User: How can a minibinder cover a surface where oily side chains lie among acidic ones, which are costly to pull out of water? The target is a Panacea domain-containing protein.

Target sequence: MQIKAFSPILSDMSSAKINFSRDKLRAAVLHVIGQCKPDRLGAVKLHKVLYYSDMLTFLDTGQPVTGAEYRKRPFGPTCDAVLSVLDELARTGDVSIERVDYHGFLKKQFKLNGSPDTNQLSADEKTTLNEMVDFVCNNNSAKTISDFSHDMVWEMVEFGDIIPYHNAIHLIPNIASPDAVAWGEAEAEKIAGHRSKSQNSPLAGIDSGAFRSRLVELSRRRSV

Starting binder, 92 residues: SRSKFIKNSQDPMDLAILKFLTRRLRDGHPMSDRAAEAAEGIIVHFVMQAPDDPELSERAAEALDILLNGNDEDAPDKLTAALERFIDVLES

Modelled complex:
């Protein structure tokens, strides 16, 4: 794999078949519950951990961890199969589900009973889930987590609709704000000296390659 | 404590994505072309938000140089180290 060039990988990923695995989803649910303190994990955060793990793994590899189908719901991305898995795990006694009062609403808490069967997950998939538990559950700004859920990926989809995996690319800033672009262009011009020419910058379609090259050049001049 | 480089609502997620990609690279998973584009976009974004910080700019240029030009046997190890140094500055 190349590490420095644009690739048509996105068009390949958009045509790739996404396979759902309920066995991997069950293992992922158990793993997440076991990695997070019960008072820091509820149904909303569980779904967000799974959603980000699946979306980021798809972005990097072209295949998600579980292949679960996420829909846009008022409190975040939601997967009906997760709800079904939780009911199954409660029936088998692998997970205890407690409802606690939270500001006049019932909130679910999950407790793992015994050692979870997570053999369906690779070591890398478990590490990815752990990173997303840390981000969602331990990196604690409710406003920050809510703002992520309402980014461009979220805004492109209507409520009740499936959130497509190929929208994962929109988690990444491809185009900086016009003000940020103008600032970066101005700073690059100051460091590059008199060779830069003033020009109107279009608000869209900024050439990140040219800007990147200017940053590399400027760093060489400064690091002597 | 809060980094001076975390300014916008998306910045914590952008940092999390970069850390995820860097950890996978450190674990021996070659960075896909899409992942390299993601890393580039995130690095450029943070630099453009703090363009007058010389250490952030230098760490960014080191990582971007390897992303753009790295093709030797040790490029993955060099890129891992460069990305880790860039992340360390972001979290300082």
């Amino acid at each position: 794999m190349q590490i420095k060039a644009f690739s048509p990988i996105l068009s390949d990923m958009s045509s790739a078949k996404i396979n759902f695995s309920r066995d991997k989803l069950r293992a992922a649910v158990l793993h997440v519950i076991g990695q997070c303190k019960p008072d820091r994990l509820g149904a909303v955060k569980l779904h967000k951990v799974l959603y980000y793990s699946d979306m980021l793994t798809f972005l990097d590899t072209g295949q998600p961890v579980t292949g679960a189908e996420y829909r846009k719901r008022p409190f975040g991305p939601t997967c009906d199969a997760v709800l079904s898995v939780l009911d199954e795990l409660a029936r088998t006694g692998d997970v205890s589900i407690e409802r606690v009062d939270y500001h006049g609403f019932l909130k679910k808490q999950f407790k793992l009973n015994g050692s979870p069967d997570t053999n369906q997950l690779s070591a890398d998939e478990k590490t990815t889930l752990n990173e997303m538990v840390d981000f969602v559950c331990n990196n604690n700004s409710a406003k920050t987590i809510s703002d992520f859920s309402h980014d461009m990926v979220w805004e492109m989809v209507e409520f009740g609709d499936i959130i497509p995996y190929h929208n994962a690319i929109h988690l990444i800033p491809n185009i900086a704000s016009p003000d940020a672009v103008a600032w970066g262009e101005a700073e690059a011009e100051k460091i590059a000296g008199h060779r830069s020419k003033s020009q109107n910058s279009p608000l869209a379609g900024i050439d990140s390659g040219a800007f990147r090259s200017r940053l590399v050049e400027l760093s060489r001049r400064r690091s002597v | 404590s809060r980094s001076k480089f975390i300014k916008n609502s998306q910045d914590p997620m952008d940092l999390a994505i970069l850390k995820f990609l860097t950890r996978r690279l450190r674990d021996g998973h070659p960075m896909s072309d899409r992942a390299a584009e993601a890393a580039e976009g995130i690095i450029v974004h943070f630099v453009m938000q703090a363009p007058d910080d010389p250490e952030l700019s230098e760490r960014a240029a080191e990582a971007l140089d390897i992303l753009l030009n790295g093709n030797d046997e040790d490029a993955p190890d060099k890129l891992t180290a460069a990305l880790e140094r860039f992340i360390d500055v972001l979290e300082s």

Model: It has to match both chemistries. At the start, binder helix 1 lays hydrophobic residues against target Leu56 and Phe135 and points arginines at target Asp60, Asp124 and Glu131. Helix 2 meets target Phe6, Ile172 and Pro173. All structures and outcomes here are computed, with no experiment behind them.

User: The first step is F20L, M48E and A75L. Binder Phe20 rests on target Leu56 and Thr128, Met48 touches target Ala180, and Ala75 grazes target Ile3. Does the modelled complex tighten or loosen?

Model: It loosens greatly, so the start remains the working design. No reliable pose emerges, and the blame cannot be divided among the changes.

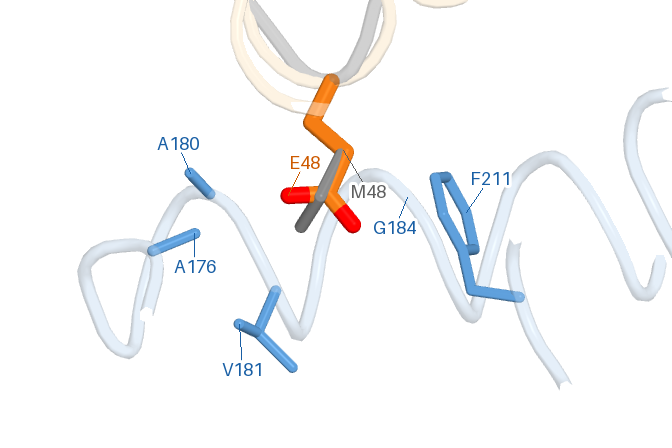
M48E overlaid on the earlier pose near target Ala180 and Phe211, with the old side chain gray, the new one orange and target residues blue. These views use one predicted model apiece and draw its polar contacts as dashes; the text goes by what most predictions agree on, which may be fewer bonds.

User: What do A38D, P54S and N69H do to affinity? Of these binder residues, only Ala38 has a steady partner, target Ile172.

Model: They sharply reduce predicted affinity and are dropped. The binder's placement becomes uncertain, perhaps because aspartate puts a charge against a hydrophobic side chain.

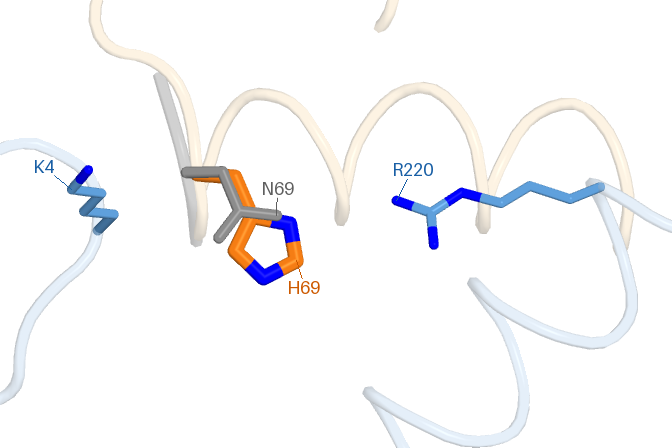
N69H overlaid near target Lys4 and Arg220.

User: Do S9G, D33P and E37Y reduce affinity? Binder Ser9, in a loop, touches target Asp147. On helix 2, Asp33 grazes target Met1 and Ser7, and Glu37 meets target Phe6.

Model: No, predicted affinity rises greatly, and this becomes the working design. In a shifted pose, Tyr37 nestles among target Phe6, Ile9, Ile169 and Ile172, while Pro33 meets target Ile9. A ring plausibly suits that oily patch better than a carboxylate, though all three changes may contribute.

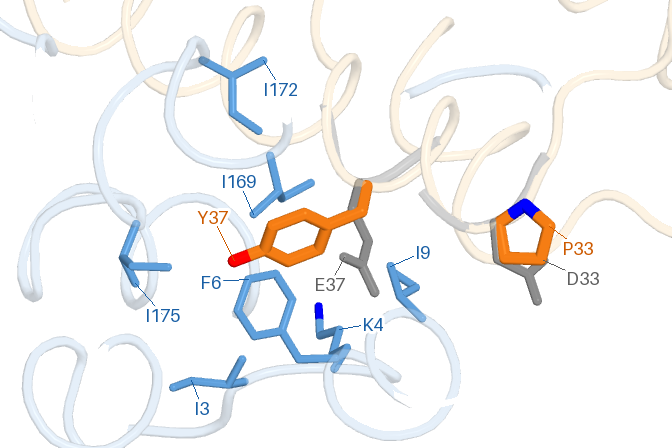
E37Y and D33P with target Phe6, Ile9, Ile169 and Ile172.

User: How do S32E, E40D and D65V change affinity? Binder Ser32 hydrogen-bonds to target Asp60; the others lack steady contacts.

Model: They probably lower it, by the prediction, and are left out. Val65 reaches target Ile191 and Ala192, but Glu32 only brushes target Asp60. Trading hydrogen bonds for a like charge may be the cost.

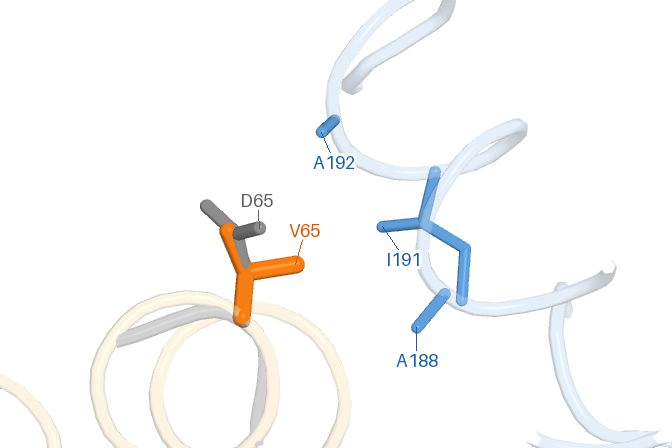
D65V with target Ile191 and Ala192.

User: A16E, V47F and D65E: keep or toss? Only binder Ala16 has a steady contact, with target Phe135.

Model: Toss; predicted binding worsens greatly. Glu16 lies against target Met132 and Phe135, Phe47 meets target Glu187, and binder Ser32 loses a hydrogen bond to target Asp60. Burying an acid among hydrophobic residues is a likely penalty.

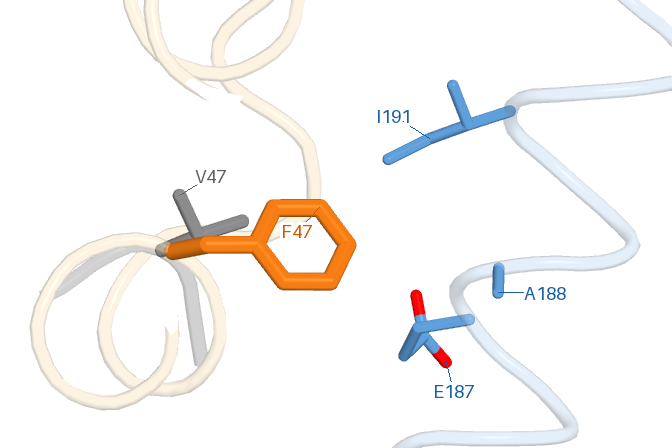
V47F with target Glu187 and Ile191.

User: Are D14K, I17M and F20A neutral for binding? On helix 1, Asp14 touches target Pro173; Ile17 meets target Leu56, Leu171 and Ile172; and Phe20 covers target Leu56, Asp60 and Thr128.

Model: No, they are predicted to be highly detrimental and are discarded. There is no dependable pose, but removing the ring may leave a hollow in the interface.

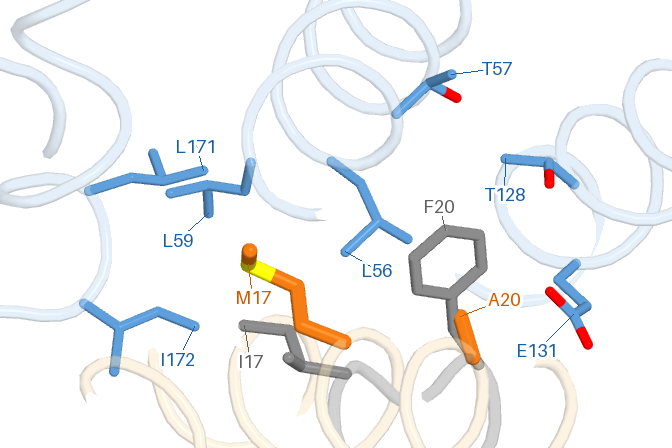
I17M and F20A with target Leu56, Thr128 and Leu171.

User: Do F20Y, R23K and Y37N tighten or loosen the modelled complex? Both binder rings occupy their patches, while Arg23 forms salt bridges with target Asp124 and Glu131 and a hydrogen bond with target Thr128.

Model: They loosen it greatly, so the working design stands. No clear pose remains. Asparagine probably cannot cover what Tyr37 does, although the two conservative changes may also hurt.

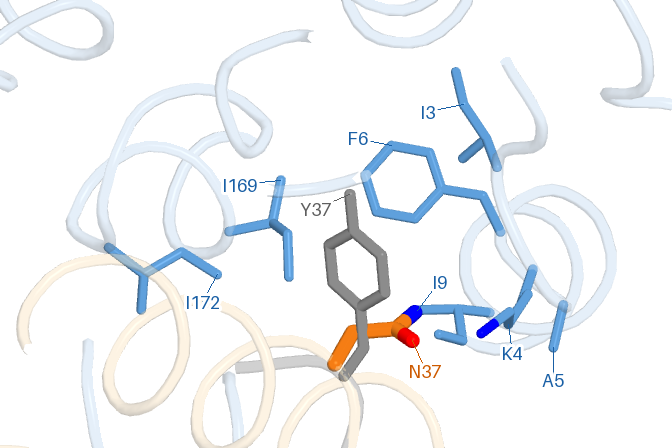
Y37N overlaid near target Phe6, Ile9 and Ile169.

User: What do F20I, I42W and V47Y do to affinity? Binder Phe20 sits on target Leu56, Ile42 touches target Pro173, and Val47 has no steady partner.

Model: They cut predicted affinity steeply and are rejected. Without a trustworthy pose, lost aromatic contact and crowding by tryptophan are only guesses.

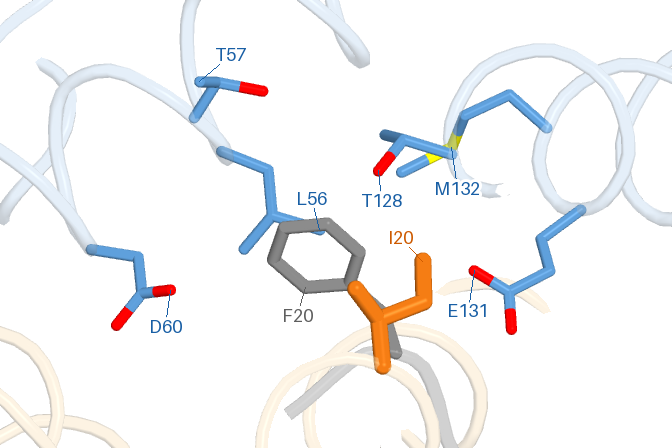
F20I with target Leu56, Asp60 and Thr128.

User: Do Q10F, R23F and L64N reduce affinity? Binder Gln10 touches target Phe148, Arg23 bridges its two target acids, and Leu64 makes no lasting contact.

Model: Yes, predicted affinity falls a long way, so they are dropped. The pose is unresolved, but phenylalanine cannot form salt bridges, which may explain part of the loss.

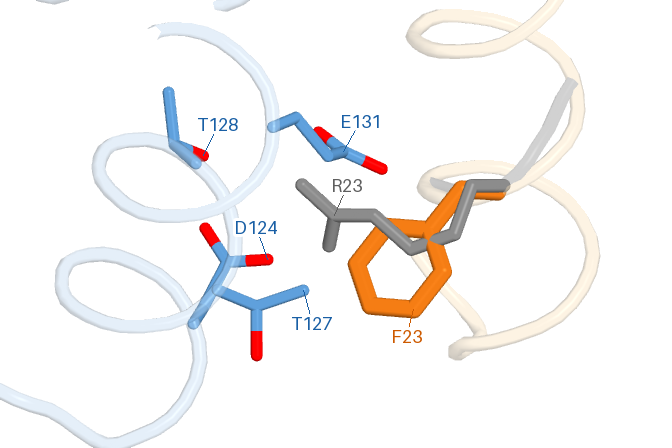
R23F overlaid near target Asp124 and Glu131.

User: How do M13F, R23K and D65L change affinity? Binder Met13 lies among target Tyr52, Leu56 and Phe135, Arg23 holds the same acids, and Asp65 has no steady partner.

Model: They are expected to lower it greatly and are set aside. No convincing pose appears. A rigid ring may not fit where methionine bends, and lysine may not span both acids as arginine does.

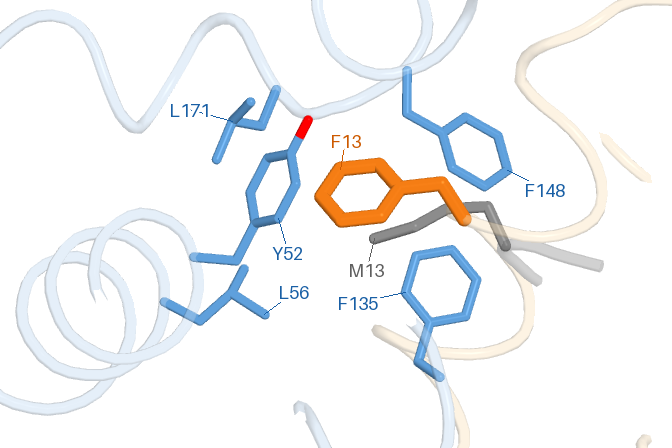
M13F with target Tyr52, Leu56 and Phe135.

User: L25R, A35S and V44E: keep or toss? Binder Ala35 just reaches target Asp60, while Leu25 and Val44 lack steady contacts.

Model: Keep; predicted binding improves, giving a new working design. Arg25 forms a salt bridge and Ser35 a hydrogen bond with target Asp60, which loses a bond to binder Ser32. Glu44 meets target Ile175 and hydrogen-bonds to the backbone of target Ala176. Giving underused positions polar partners probably accounts for the gain.

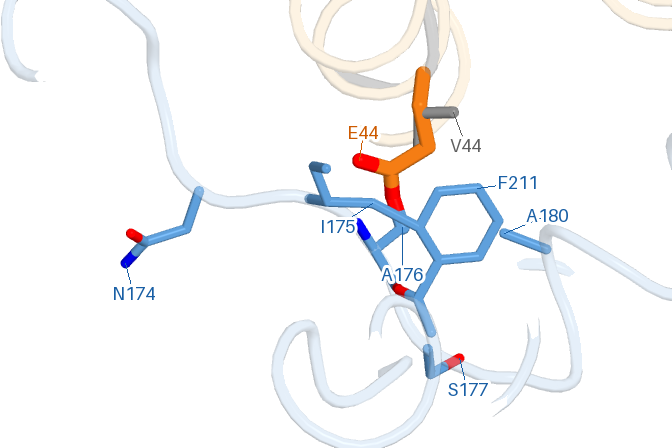
V44E with target Ile175 and Ala176.

User: Are F20M, A36G and E44V neutral? Binder Phe20 still covers target Leu56, Asp60 and Thr128, Glu44 has its new backbone bond, and Ala36 has no steady contact.

Model: No, they are very detrimental in the model and are not kept. Met20 touches target Leu56 and Glu131, Val44 loses contact, and binder Arg25 gives up its salt bridge. Those lost polar links may matter, and glycine may destabilize helix 2.

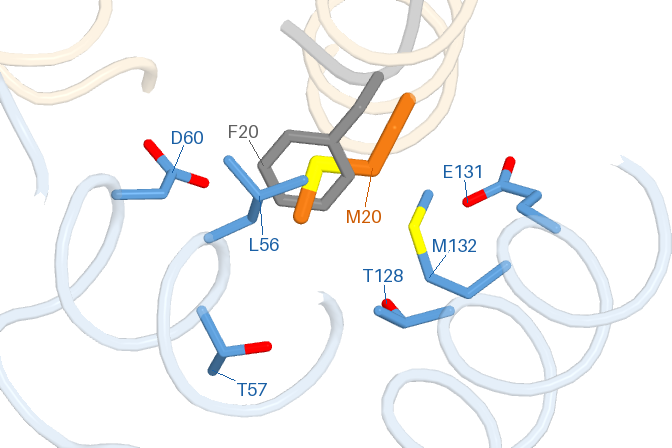
F20M with target Leu56 and Glu131.

User: Do P12T, R23H and M48E tighten or loosen the modelled complex? Binder Pro12 skims target Phe135 and Thr144, Arg23 pairs with target Asp124 and Glu131, and Met48 now rests on target Leu203 and Ile206.

Model: They loosen it, so the working design stays. Thr12 meets target Phe135 and His23 hydrogen-bonds to target Glu131, but both Arg23 salt bridges vanish, as does binder Arg24's bridge to target Asp124. Glu48 leaves the hydrophobic pair. Any of these losses could contribute.

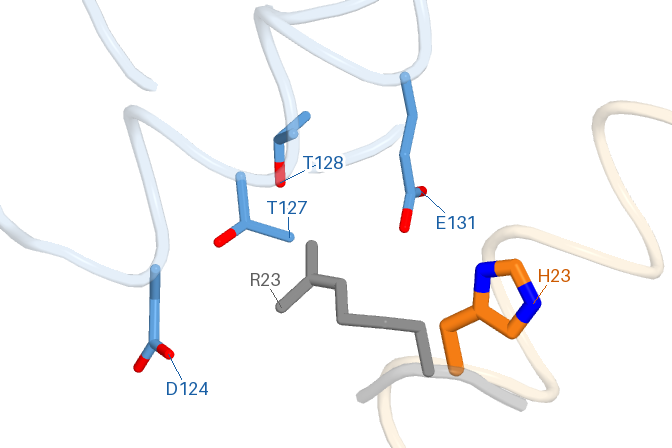
R23H with target Asp124 and Glu131.

User: What do G41N, E58V and N69D do to affinity? Binder Gly41 grazes target Pro173 through Ile175, Glu58 touches target Ile191, and Asn69 brushes target Arg222.

Model: They leave predicted affinity about the same and are not carried forward. Asn41 makes only glancing contacts, and the other two make no steady ones. Added packing by binder Ile17 and Tyr37 may offset the losses.

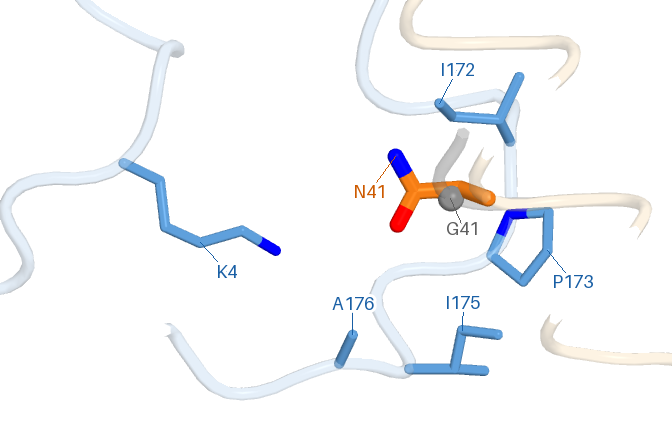
G41N with target Ile172, Pro173 and Ile175.

User: Do D14S, M48R and A50H reduce affinity? Binder Asp14 touches target Pro173, Met48 lies on target Leu203 and Ile206, and loop residue Ala50 has no steady partner.

Model: No, they raise predicted affinity and join the working design. Arg48 lies along target Phe211 and hydrogen-bonds to the backbone of target Ile206. Ser14 and His50 make little or no contact, while the shifted pose lets binder Glu44 bond to target Ser208. Arginine's long stem and donor tip plausibly suit this spot, though its effect is not isolated.

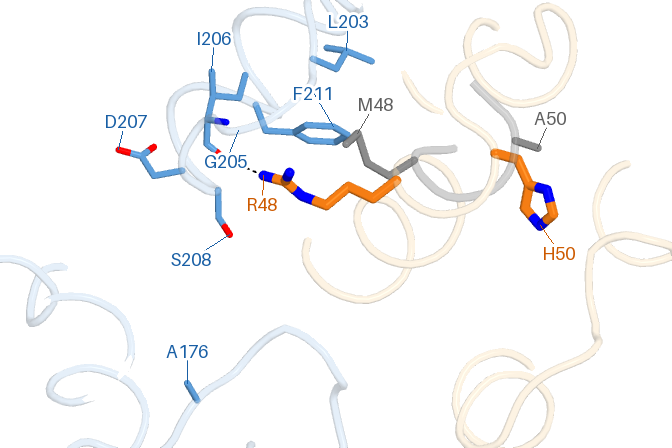
M48R and A50H with target Ile206, Ser208 and Phe211.

User: How do F20E, E44K and L68Y change affinity? Binder Phe20 covers target Leu56, Glu44 bonds to target Ser208 and Arg212, and Leu68 leans on that arginine.

Model: They probably lower it severely, by the model, and are discarded. The pose is uncertain, but repulsion seems likely: Glu20 would face target Asp60, and Lys44 target Arg212.

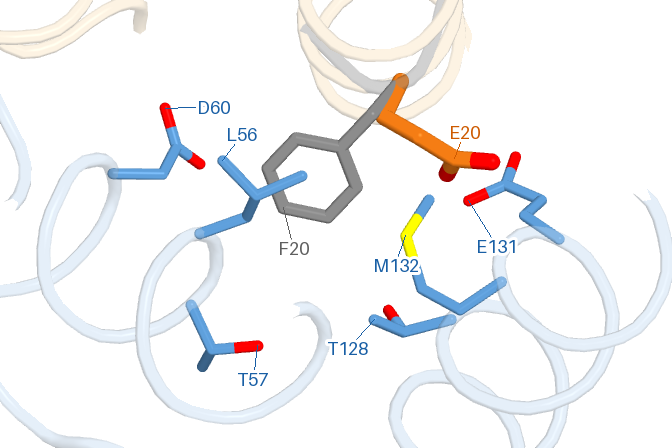
F20E overlaid near target Leu56, Asp60 and Glu131.

User: P12I, A61N and L64E: keep or toss? Binder Pro12 touches target Thr144. On helix 3, Ala61 meets target Leu215 and Ser219, and Leu64 meets target Arg212 and Leu215.

Model: Either; predicted binding is essentially unaffected, so the working design stays. Ile12 adds target Phe135, and Asn61 and Glu64 bond to target Arg222, but binder Glu44 loses target Ser208. Gains and losses appear to cancel.

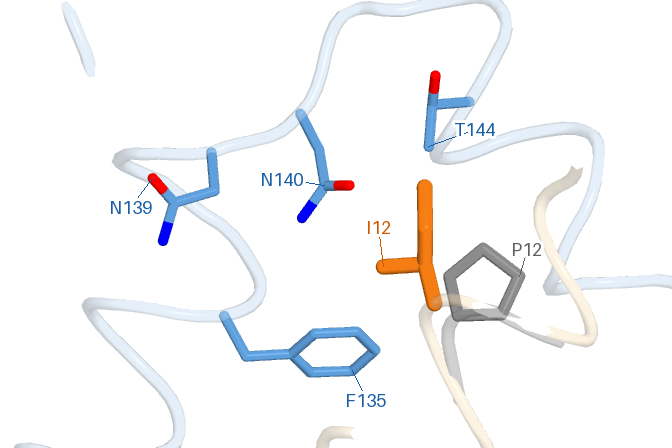
P12I with target Phe135 and Thr144.

User: Are F20T, Y37F and E44V neutral? Binder Phe20 sits on target Leu56, Asp60 and Thr128; Tyr37 on target Phe6, Ile9, Ile169 and Ile175; and Glu44 bonds to target Ser208 and Arg212.

Model: No, they are predicted to be detrimental and are dropped. Thr20 keeps target Leu56 and hydrogen-bonds to target Glu131, but Phe37 slips off target Phe6 and Ile9. Val44 touches target Arg212 without a salt bridge. The lost contacts probably outweigh the new ones.

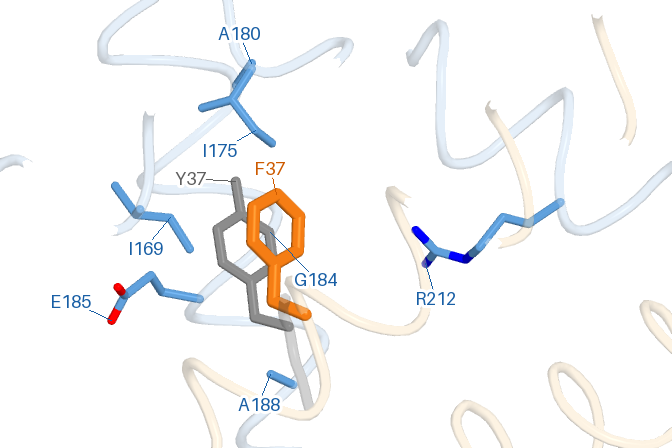
Y37F with target Ile169, Ile175 and Gly184.

User: Which design comes out best overall?

Model: The one carrying S9G, D14S, L25R, D33P, A35S, E37Y, V44E, M48R and A50H. It is predicted to bind far better than the start, with a confidently modelled interface.

Final sequence: SRSKFIKNGQDPMSLAILKFLTRRRRDGHPMSPRSAYAAEGIIEHFVRQHPDDPELSERAAEALDILLNGNDEDAPDKLTAALERFIDVLES

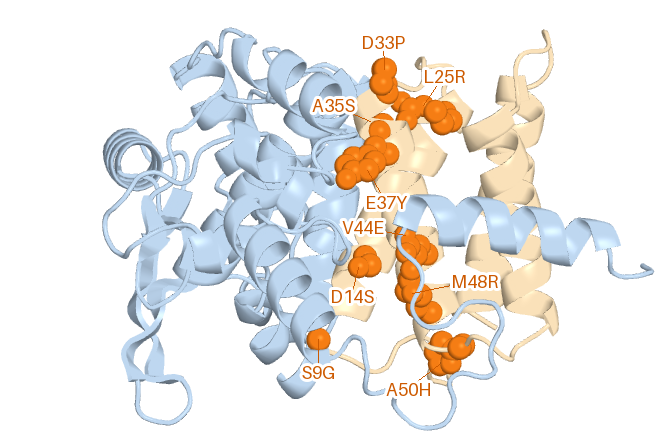
The whole final complex, with the target pale blue, the binder pale orange and side chains that differ from the start as orange spheres.

User: What does this target want from a binder?

Model: The predictions favor hydrophobic Met13, Ala16, Ile17 and Phe20 on binder helix 1, over the target patch around Leu56 and Phe135. Beside them, binder Arg23, Arg24, Arg25 and Ser35 answer target Asp60, Asp124 and Glu131. Every step replacing Phe20 or Arg23 fares worse, though always with other changes alongside.

On helix 2, they favor tyrosine at 37 against target Phe6, Ile9 and Ile169, glutamate at 44 for target Ser208 and Arg212, and arginine at 48 for target Ile206 and Phe211. Binder positions 12, 41, 61 and 64 look more tolerant. The predictions argue against acids at binder positions 16, 20, 32, 38 and 48, where they would face oily surfaces or like charges, and against giving up the acid at 44.